Student: How does an antibody grip a surface where acidic side chains lie among aromatic and aliphatic ones, across strands and loops? That is the problem at this site on a DUF2846 domain-containing protein from Pseudomonadota.

The target: MSAIPRLAFATLIQSLSLVATSAAPGPSELTGAQIKTVFVGNVISEGAHWSAYLLPDGRTKSIELGRPHQGHWKIVGKELCVSISTGVEPECWTVLRKGKAYLLRAHGQDLYEVTPEPLSSKYPFD

The starting Fv: VH: QVQLVQSGAEVKKPGASVKVSCKASGYNFLANYMHWVRQAPGQGLEWMGETRVYRGRTTYNEKFKGKATMTRDTSTSTAYMELSSLRSEDTAVYYCTIKFSLRKNKRYWGQGTLVTVSS VL: DIVMTQTPLSLSVTPGQPASISCRSSQSLLSFDGNDYLEWYLQKPGQSPKLLIYKASNRASGVPDRFSGSGSGTDFTLKISRVEAEDVGVYYCFQFFTEQFTFGQGTKLEIK

A model of the two together, with the target as the first chain:
């Protein structure tokens, strides 16, 4: 029976406590694939002006200041493009994770903060 | 701090035009809906229209279609409201106002621009 | 267009007493998202308007808790539980349910 001291392995495990205890990480930019996983099939709500449901088939259903719209979304590289208003070019954003929320960024500016959530009876997007 | 600073008071004759500016600072200009509101002397508030700044789409109060033109310049973070064919009843204080998507519980107003139309 | 009717148009209140202002819309402001698209504003003498209440019942940032909004659909009320001298001004309700946004006529509040 080899008398290998088990304390050495336990010490190494404690040394692997590499969980960062420093300041919270800054926002990180999502790839197009990550955007698809997080946003597609979900509702996003910017909180003051509009909400949008991104259907898996590429359609959007949205409400803007009480006005319903239907349109399309697409992912081009690392940008999510969404039709918010009828007859206007889509808005396109890069997406950054910020804690439990996501920032939608365009032209070097953070425009909206959203938390994607499943469709529910709260929304008129069935 | 968020500020909306409007251009100064204007005195105009009937038939002229006026262009009021509203310069925004301290926030994301693209993330707002710029509204214009007027108040004639001793009167209530009247909504004139809005510009959705990101793409520049404007929705006018039907009363002001053909009278008011609302635009914006994203490079200077400035919104504009122009009135044509001025009449004495266009004498009013004109306000710009916004509400952020990121701060839905606040609304910010410009200081107002008095436009006086007199012969 | 949605007509917004305020009552009373003028209100004279002894300091420390309650005040109540009614706003009625010509059609429901309740959206299918569960929100009433109704706001309350105060314009103090010589100042720009200031948001008091958004979505019918939520106090805006920095608004004292003596202000409260209630109602849904077509009937809305702004209450001041104890009027103070600084509450003097004109109160407006505002709807943004349709593309044609409208203010009420205003209610002037004065101190007796």
């Amino acid at each position: 029976m080899s008398a290998i001291p088990r304390l050495a392995f336990a010490t190494l495990i404690q040394s692997l406590s590499l969980v960062a205890t420093s300041a919270a990480p800054g926002p990180s930019e999502l790839t197009g694939a990550q955007i698809k996983t997080v946003f597609v099939g979900n509702v996003i709500s910017e909180g003051a002006h509009w909400s949008a449901y991104l259907l898996p088939d590429g359609r959007t259903k949205s409400i803007e200041l009480g006005r319903p719209h239907q349109g399309h979304w697409k992912i081009v590289g690392k940008e999510l493009c969404v039709s918010i208003s009828t007859g206007v070019e889509p808005e396109c954003w890069t997406v950054l994770r910020k804690g439990k929320a996501y920032l939608l960024r365009a032209h070097g500016q953070d425009l909206y903060e959203v938390t994607p959530e499943p469709l529910s009876s709260k929304y008129p997007f069935d | 701090q968020v500020q909306l600073v409007q251009s100064g008071a204007e005195v105009k004759k009937p038939g002229a035009s006026v262009k009021v500016s509203c310069k925004a600072s301290g926030y994301n200009f693209l993330a707002n809906y710029m509204h214009w509101v007027r108040q004639a002397p001793g009167q209530g508030l009247e909504w004139m229209g809005e510009t959705r700044v990101y793409r520049g789409r404007t929705t006018y109060n039907e009363k002001f279609k053909g009278k008011a033109t609302m635009t914006r310049d994203t490079s200077t973070s400035t919104a504009y409201m122009e009135l044509s064919s001025l009449r004495s009843e266009d004498t009013a204080v004109y306000y710009c106002t916004i509400k952020f998507s990121l701060r839905k519980n606040k609304r910010y107003w410009g200081q107002g621009t008095l436009v006086t139309v007199s012969s | 267009d949605i007509v917004m009717t305020q009552t009373p148009l003028s209100l004279s209140v002894t300091p420390g007493q309650p005040a109540s202002i009614s706003c009625r819309s010509s059609q429901s402001l309740l959206s299918f998202d569960g929100n009433d698209y109704l706001e309350w504003y105060l314009q103090k003498p010589g100042q720009s308007p200031k948001l008091l209440i958004y979505k019918a019942s939520n106090r805006a940032s920095g608004v004292p808790d003596r202000f409260s909004g209630s109602g849904s659909g077509t009937d809305f009320t702004l209450k001041i539980s104890r009027v103070e001298a600084e509450d003097v001004g004109v109160y407006y309700c505002f709807q943004f349910f349709t593309e044609q946004f409208t203010f009420g006529q205003g209610t002037k509040l004065e101190i007796k």

Tutor: It has to accommodate the charges while covering the nonpolar patches. All structures and binding outcomes here are computed, not measured. HC and LC mark the antibody's heavy and light chains, and unmarked residues are the target's. Numbering runs sequentially along each chain, not by an antibody scheme.

Student: The first step is HC Y33N/S101E. HC Tyr33 lies against His49 and Leu65 and hydrogen-bonds to Glu64, while HC Ser101 meets Glu46 and Tyr112. What happens?

Tutor: The predicted effect is strongly negative, and no reliable complex emerges. Losing the ring and putting an acid near Glu46 could both contribute.

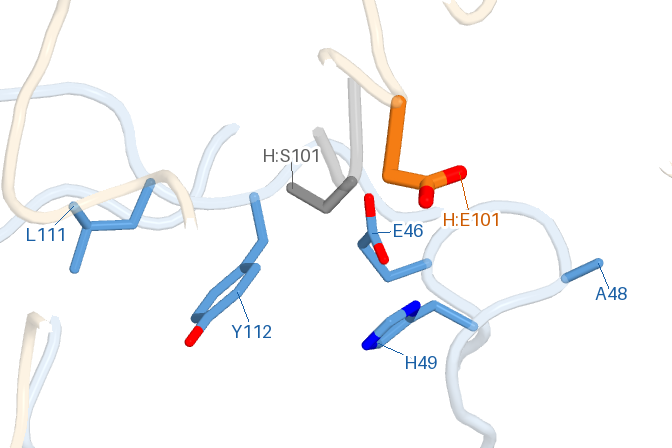
HC S101E near Glu46 and Tyr112, with the old side chain gray, the new one orange and target residues blue. Here and below, any dashes link polar atoms that lie close in one sampled model; the text counts only contacts that most of the models share.

Student: What about HC Y33F/L102Y? It changes the same tyrosine, plus a CDR-H3 leucine resting on Tyr112 and Glu113.

Tutor: It ranks far below the start, with no trustworthy placement. Phenylalanine lacks the hydroxyl for bonding to Glu64, and tyrosine may be too bulky at HC 102.

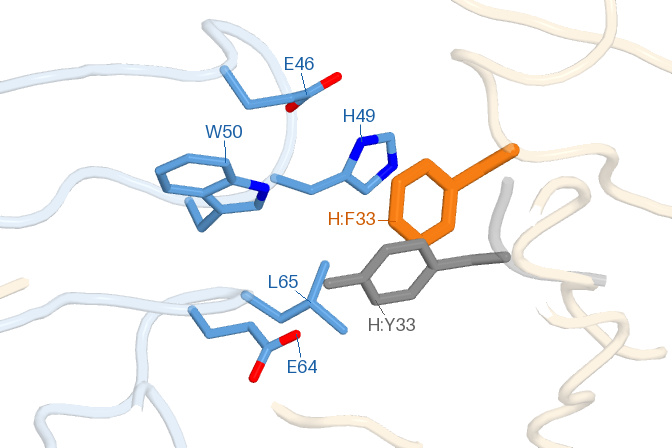
HC Y33F beside His49, Glu64 and Leu65.

Student: In CDR-L3, LC Phe97 grazes Leu65 and Gly66, LC Glu99 salt-bridges Arg67, and LC Phe101 leans on Leu65. How does LC F97H/E99A/F101R fare?

Tutor: Predicted binding is about unchanged, so the start remains the current lead. The salt bridge goes, and LC Arg101 bonds to the Leu65 backbone while approaching the like-charged Arg67. Gains and losses may cancel.

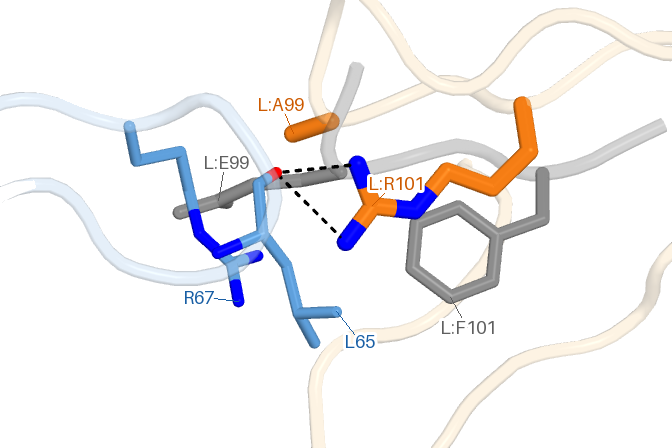
LC E99A/F101R with Leu65 and Arg67.

Student: Next is HC Y54R/F100V with LC F101W. HC Tyr54 covers Glu91, Ala106 and Leu111 and bonds to the Cys92 backbone. HC Phe100 has no stable contact, and LC Phe101 touches Leu65.

Tutor: That is expected to reduce affinity. The pose is uncertain, but arginine may suit the partly nonpolar patch less well than a ring does.

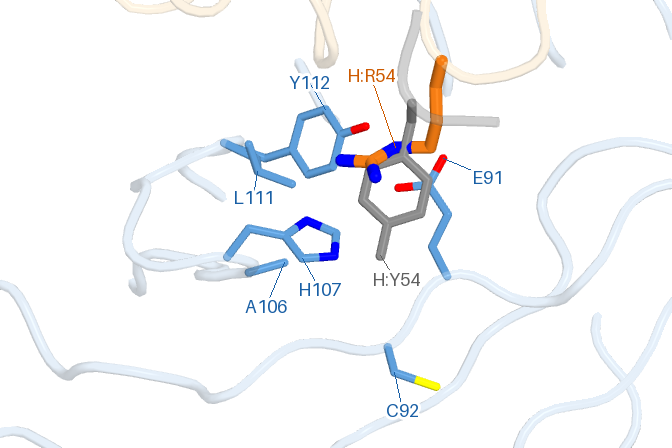
HC Y54R among Glu91, Ala106 and Leu111.

Student: And LC F32Y/F96V/T98L? Of these, only LC Phe32 steadily touches the target, at Ile63 and Pro124.

Tutor: It ranks about level and is not kept. LC Tyr32 preserves those contacts and adds Tyr123, but HC Arg52 loses its salt bridge to Glu64, perhaps offsetting any gain.

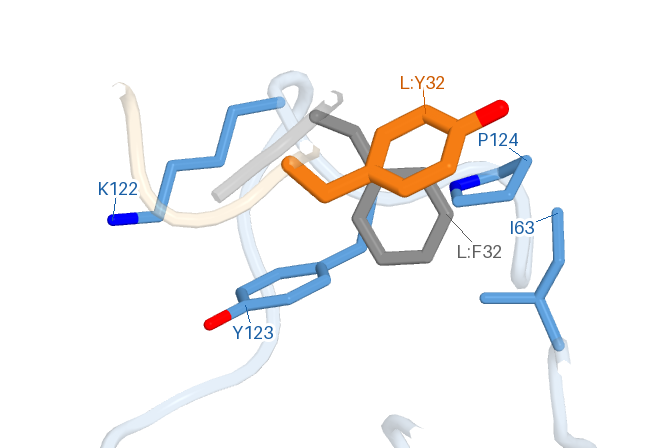
LC F32Y near Ile63, Tyr123 and Pro124, with the old binder laid onto the new pose.

Student: HC L102I with LC L29I swaps leucines for their isomer. The first sits on Tyr112 and Glu113, and the second has no lasting contact. Does it matter?

Tutor: The pair is predicted to improve binding and becomes the current lead. HC Ile102 also reaches Asp110, although HC Tyr54 loses its bond to Cys92. LC Ile29 still makes no steady contact, so a better fit of the branched HC side chain against the strand is plausible, though unproven.

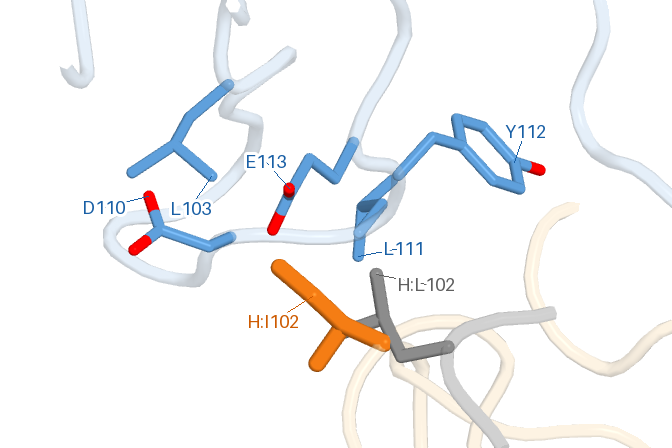
HC L102I against Asp110, Tyr112 and Glu113.

Student: In this design, HC Tyr33 touches His49, LC Phe32 meets Ser51, Ile63 and Tyr123, and LC Tyr37 covers Gly47 and Ala48. What of HC Y33R with LC F32I/Y37L?

Tutor: It is expected to hurt badly, and the antibody cannot be placed reliably. Removing these rings together probably sacrifices broad, flat packing surfaces.

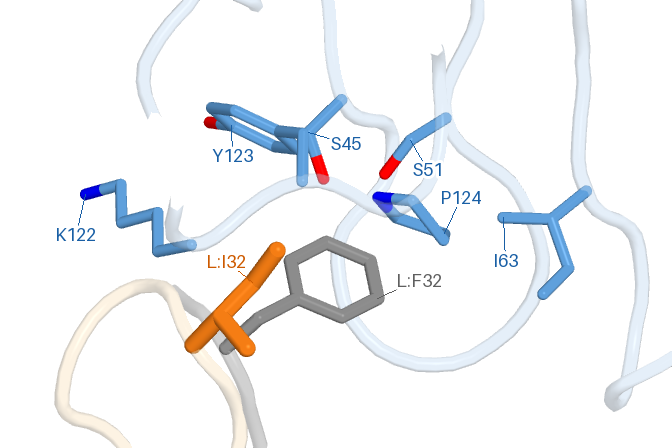
LC F32I near Ser51, Ile63 and Tyr123, with the variant laid onto the earlier design's pose.

Student: Then comes HC L30Y with LC E99L. HC Leu30 contacts His107, while LC Glu99 touches Leu65 and pairs with Arg67.

Tutor: The predicted effect is neutral, and the current lead stays. HC Tyr30 only brushes Leu111, and LC Leu99 makes a backbone-to-backbone hydrogen bond with Leu65. Again the Arg67 salt bridge looks dispensable.

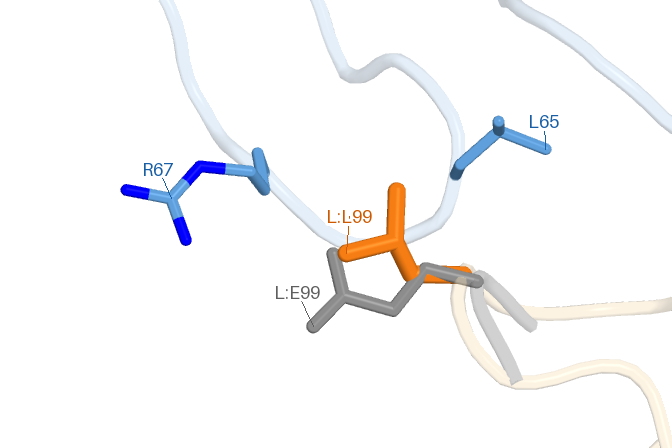
LC E99L beside Leu65 and Arg67.

Student: How about HC Y33H/K104H with LC F96L? HC Tyr33 rests on His49, HC Lys104 skims Glu46, and LC Phe96 meets Ala48.

Tutor: It ranks much lower, without a dependable structure. Histidine may be too small and polar to stand in for HC Tyr33, though the other replacements could share the blame.

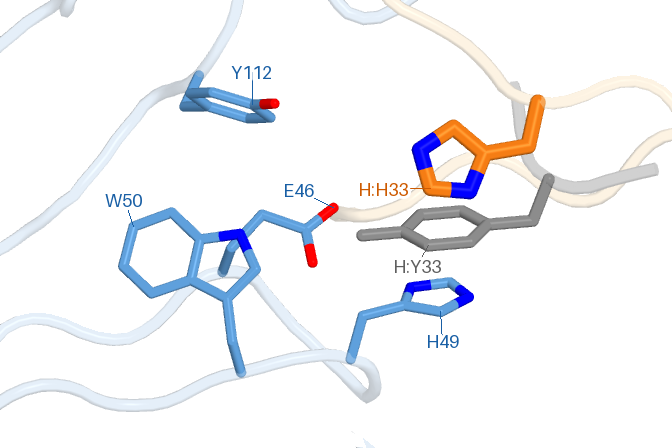
HC Y33H near His49 and Trp50.

Student: Consider HC Y54K with LC D33A/F97Y. HC Tyr54 now lies against Glu91, Ala106, His107 and Leu111. LC Asp33 just reaches Gly47, and LC Phe97 grazes Ala48.

Tutor: This is predicted to impair binding severely, leaving the geometry unresolved. Lysine could pair with Glu91 but, like arginine, may fail to reproduce the ring's packing.

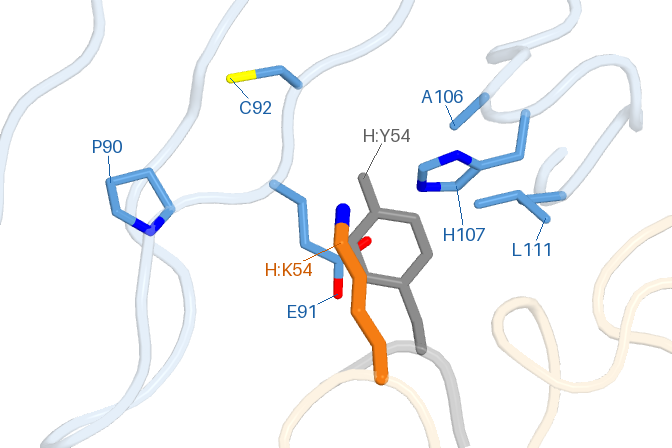
HC Y54K near Glu91, His107 and Leu111, with the variant laid onto the earlier design's pose.

Student: HC Arg52 salt-bridges Glu64 and Glu91 and bonds to Tyr112. What if HC R52K comes with LC D33N/E99S, at the positions by Gly47 and Arg67?

Tutor: Expected affinity falls sharply, and no convincing pose appears. Lysine offers fewer hydrogen-bonding directions than arginine, but the loss of the LC acids might matter as much.

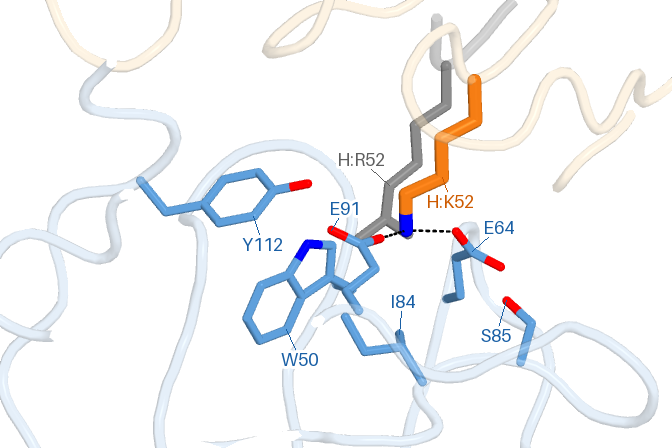
HC R52K with Glu64, Glu91 and Tyr112.

Student: And HC R52N with LC D33T, changing that bridging arginine and the aspartate by Gly47?

Tutor: It also ranks far lower, with no credible complex. Short, neutral asparagine cannot form a salt bridge, which may contribute, though LC Asp33 is lost again too.

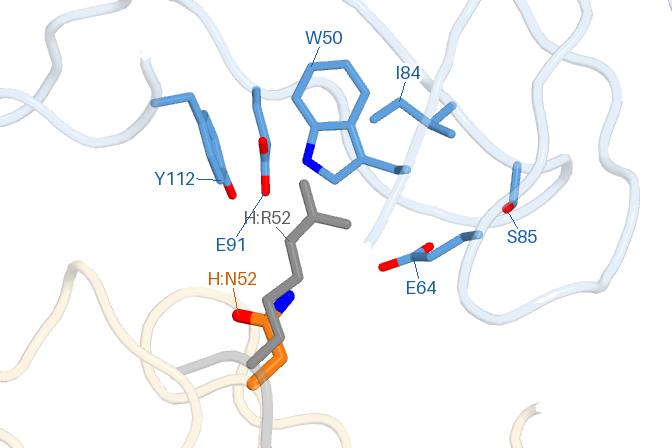
HC R52N with Glu64, Glu91 and Tyr112.

Student: What does HC L30R/F100H with LC T98E do? HC Leu30 touches His107, HC Phe100 has no steady partner, and LC Thr98 brushes Leu65.

Tutor: It is expected to enhance affinity greatly and becomes the current lead. HC Arg30 spans His107 and Gln109, LC Glu98 settles against Gly66, and HC His100 has no stable contact. Nearby, HC Ser101 trades its bond to Glu46 for one to the Leu111 backbone, and HC Lys104 bonds to the Glu46 backbone. CDR-H3 may be seated better, but no single replacement can be credited.

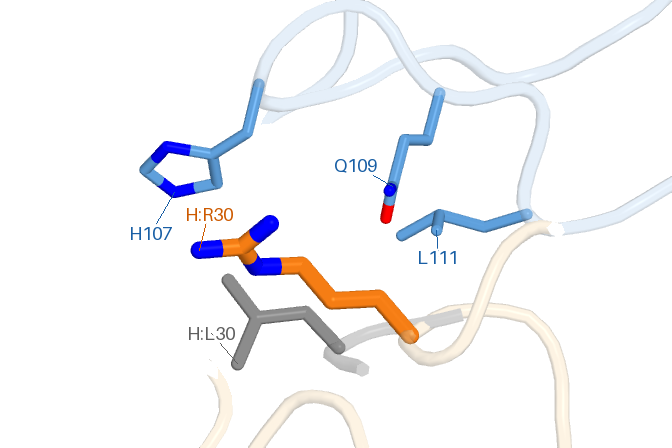
HC L30R beside His107 and Gln109.

Student: Now take HC S101A with LC D33E. The serine has that Leu111 bond and touches Tyr112, while the aspartate lightly contacts Gly47 and Lys122.

Tutor: The predicted effect is large and negative. HC Ala101 loses the bond, although LC Glu33 gains bonds to Ser45 and Ser51 and contact with Tyr123. The missing hydroxyl is a likely cause. Yet every step replacing LC Asp33 ranks far lower, which its faint contacts do not explain.

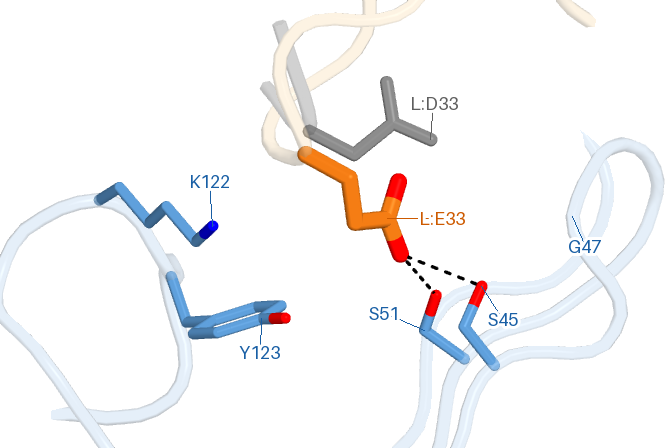
LC D33E among Ser45, Ser51 and Tyr123.

Student: And HC R30L/R52K/T59N? HC Arg30 contacts His107 and Gln109, and HC Arg52 holds Glu64, Glu91 and Tyr112. HC Thr59 touches Leu65 and bonds to Arg67.

Tutor: It ranks higher and is carried forward. HC Leu30 keeps that packing and bonds to Gln109 through its backbone. HC Lys52 retains Glu91 and Tyr112, HC Asn59 stays on Leu65, and HC Arg57 no longer sits close to Arg67, possibly easing repulsion. So arginine seems unnecessary at HC 30, and the earlier drop with HC R52K probably reflects its accompanying replacements or background.

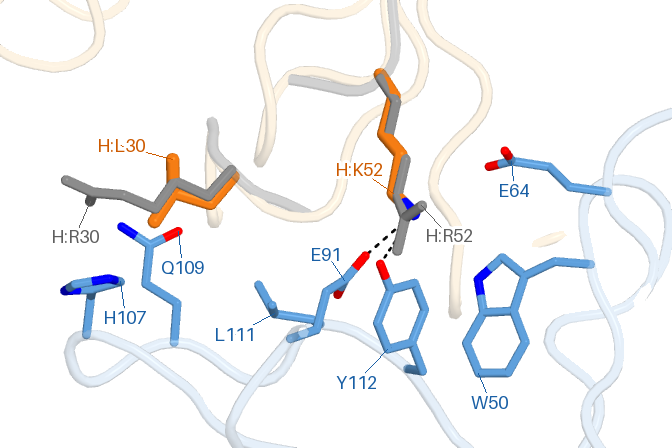
HC R30L/R52K with Glu91, His107, Gln109 and Tyr112.

Student: Which design is best overall?

Tutor: This one, carrying HC R52K/T59N/F100H/L102I and LC L29I/T98E. It ranks far above the start, with a confidently predicted interface.

Its sequence: VH: QVQLVQSGAEVKKPGASVKVSCKASGYNFLANYMHWVRQAPGQGLEWMGETKVYRGRTNYNEKFKGKATMTRDTSTSTAYMELSSLRSEDTAVYYCTIKHSIRKNKRYWGQGTLVTVSS VL: DIVMTQTPLSLSVTPGQPASISCRSSQSILSFDGNDYLEWYLQKPGQSPKLLIYKASNRASGVPDRFSGSGSGTDFTLKISRVEAEDVGVYYCFQFFEEQFTFGQGTKLEIK

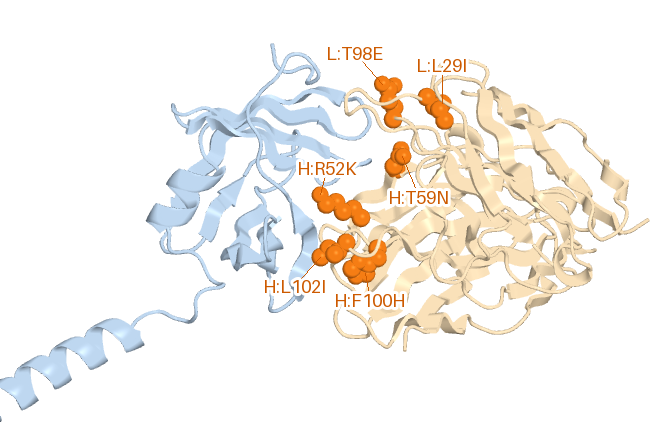
The whole final complex, target pale blue and binder pale orange, with side chains that differ from the start as orange spheres.

Student: So what does this target want from a binder?

Tutor: The predictions favor positive side chains at HC 52 and HC 57 facing Glu91 and Glu64, and at HC 104 facing Glu46. They favor tyrosines at HC 33 against His49 and at HC 54 over Ala106 and Leu111, plus rings at LC 32 and LC 37. Along the strand from Asp110 to Glu113, they prefer a small hydrogen-bond donor at HC 101 and isoleucine at HC 102. HC 30 and LC 99 appear more tolerant.

They argue against replacing those tyrosines, removing the charge at HC 52 or the hydroxyl at HC 101, and disturbing LC Asp33. Since the replacements always come in groups, each of these preferences remains an inference.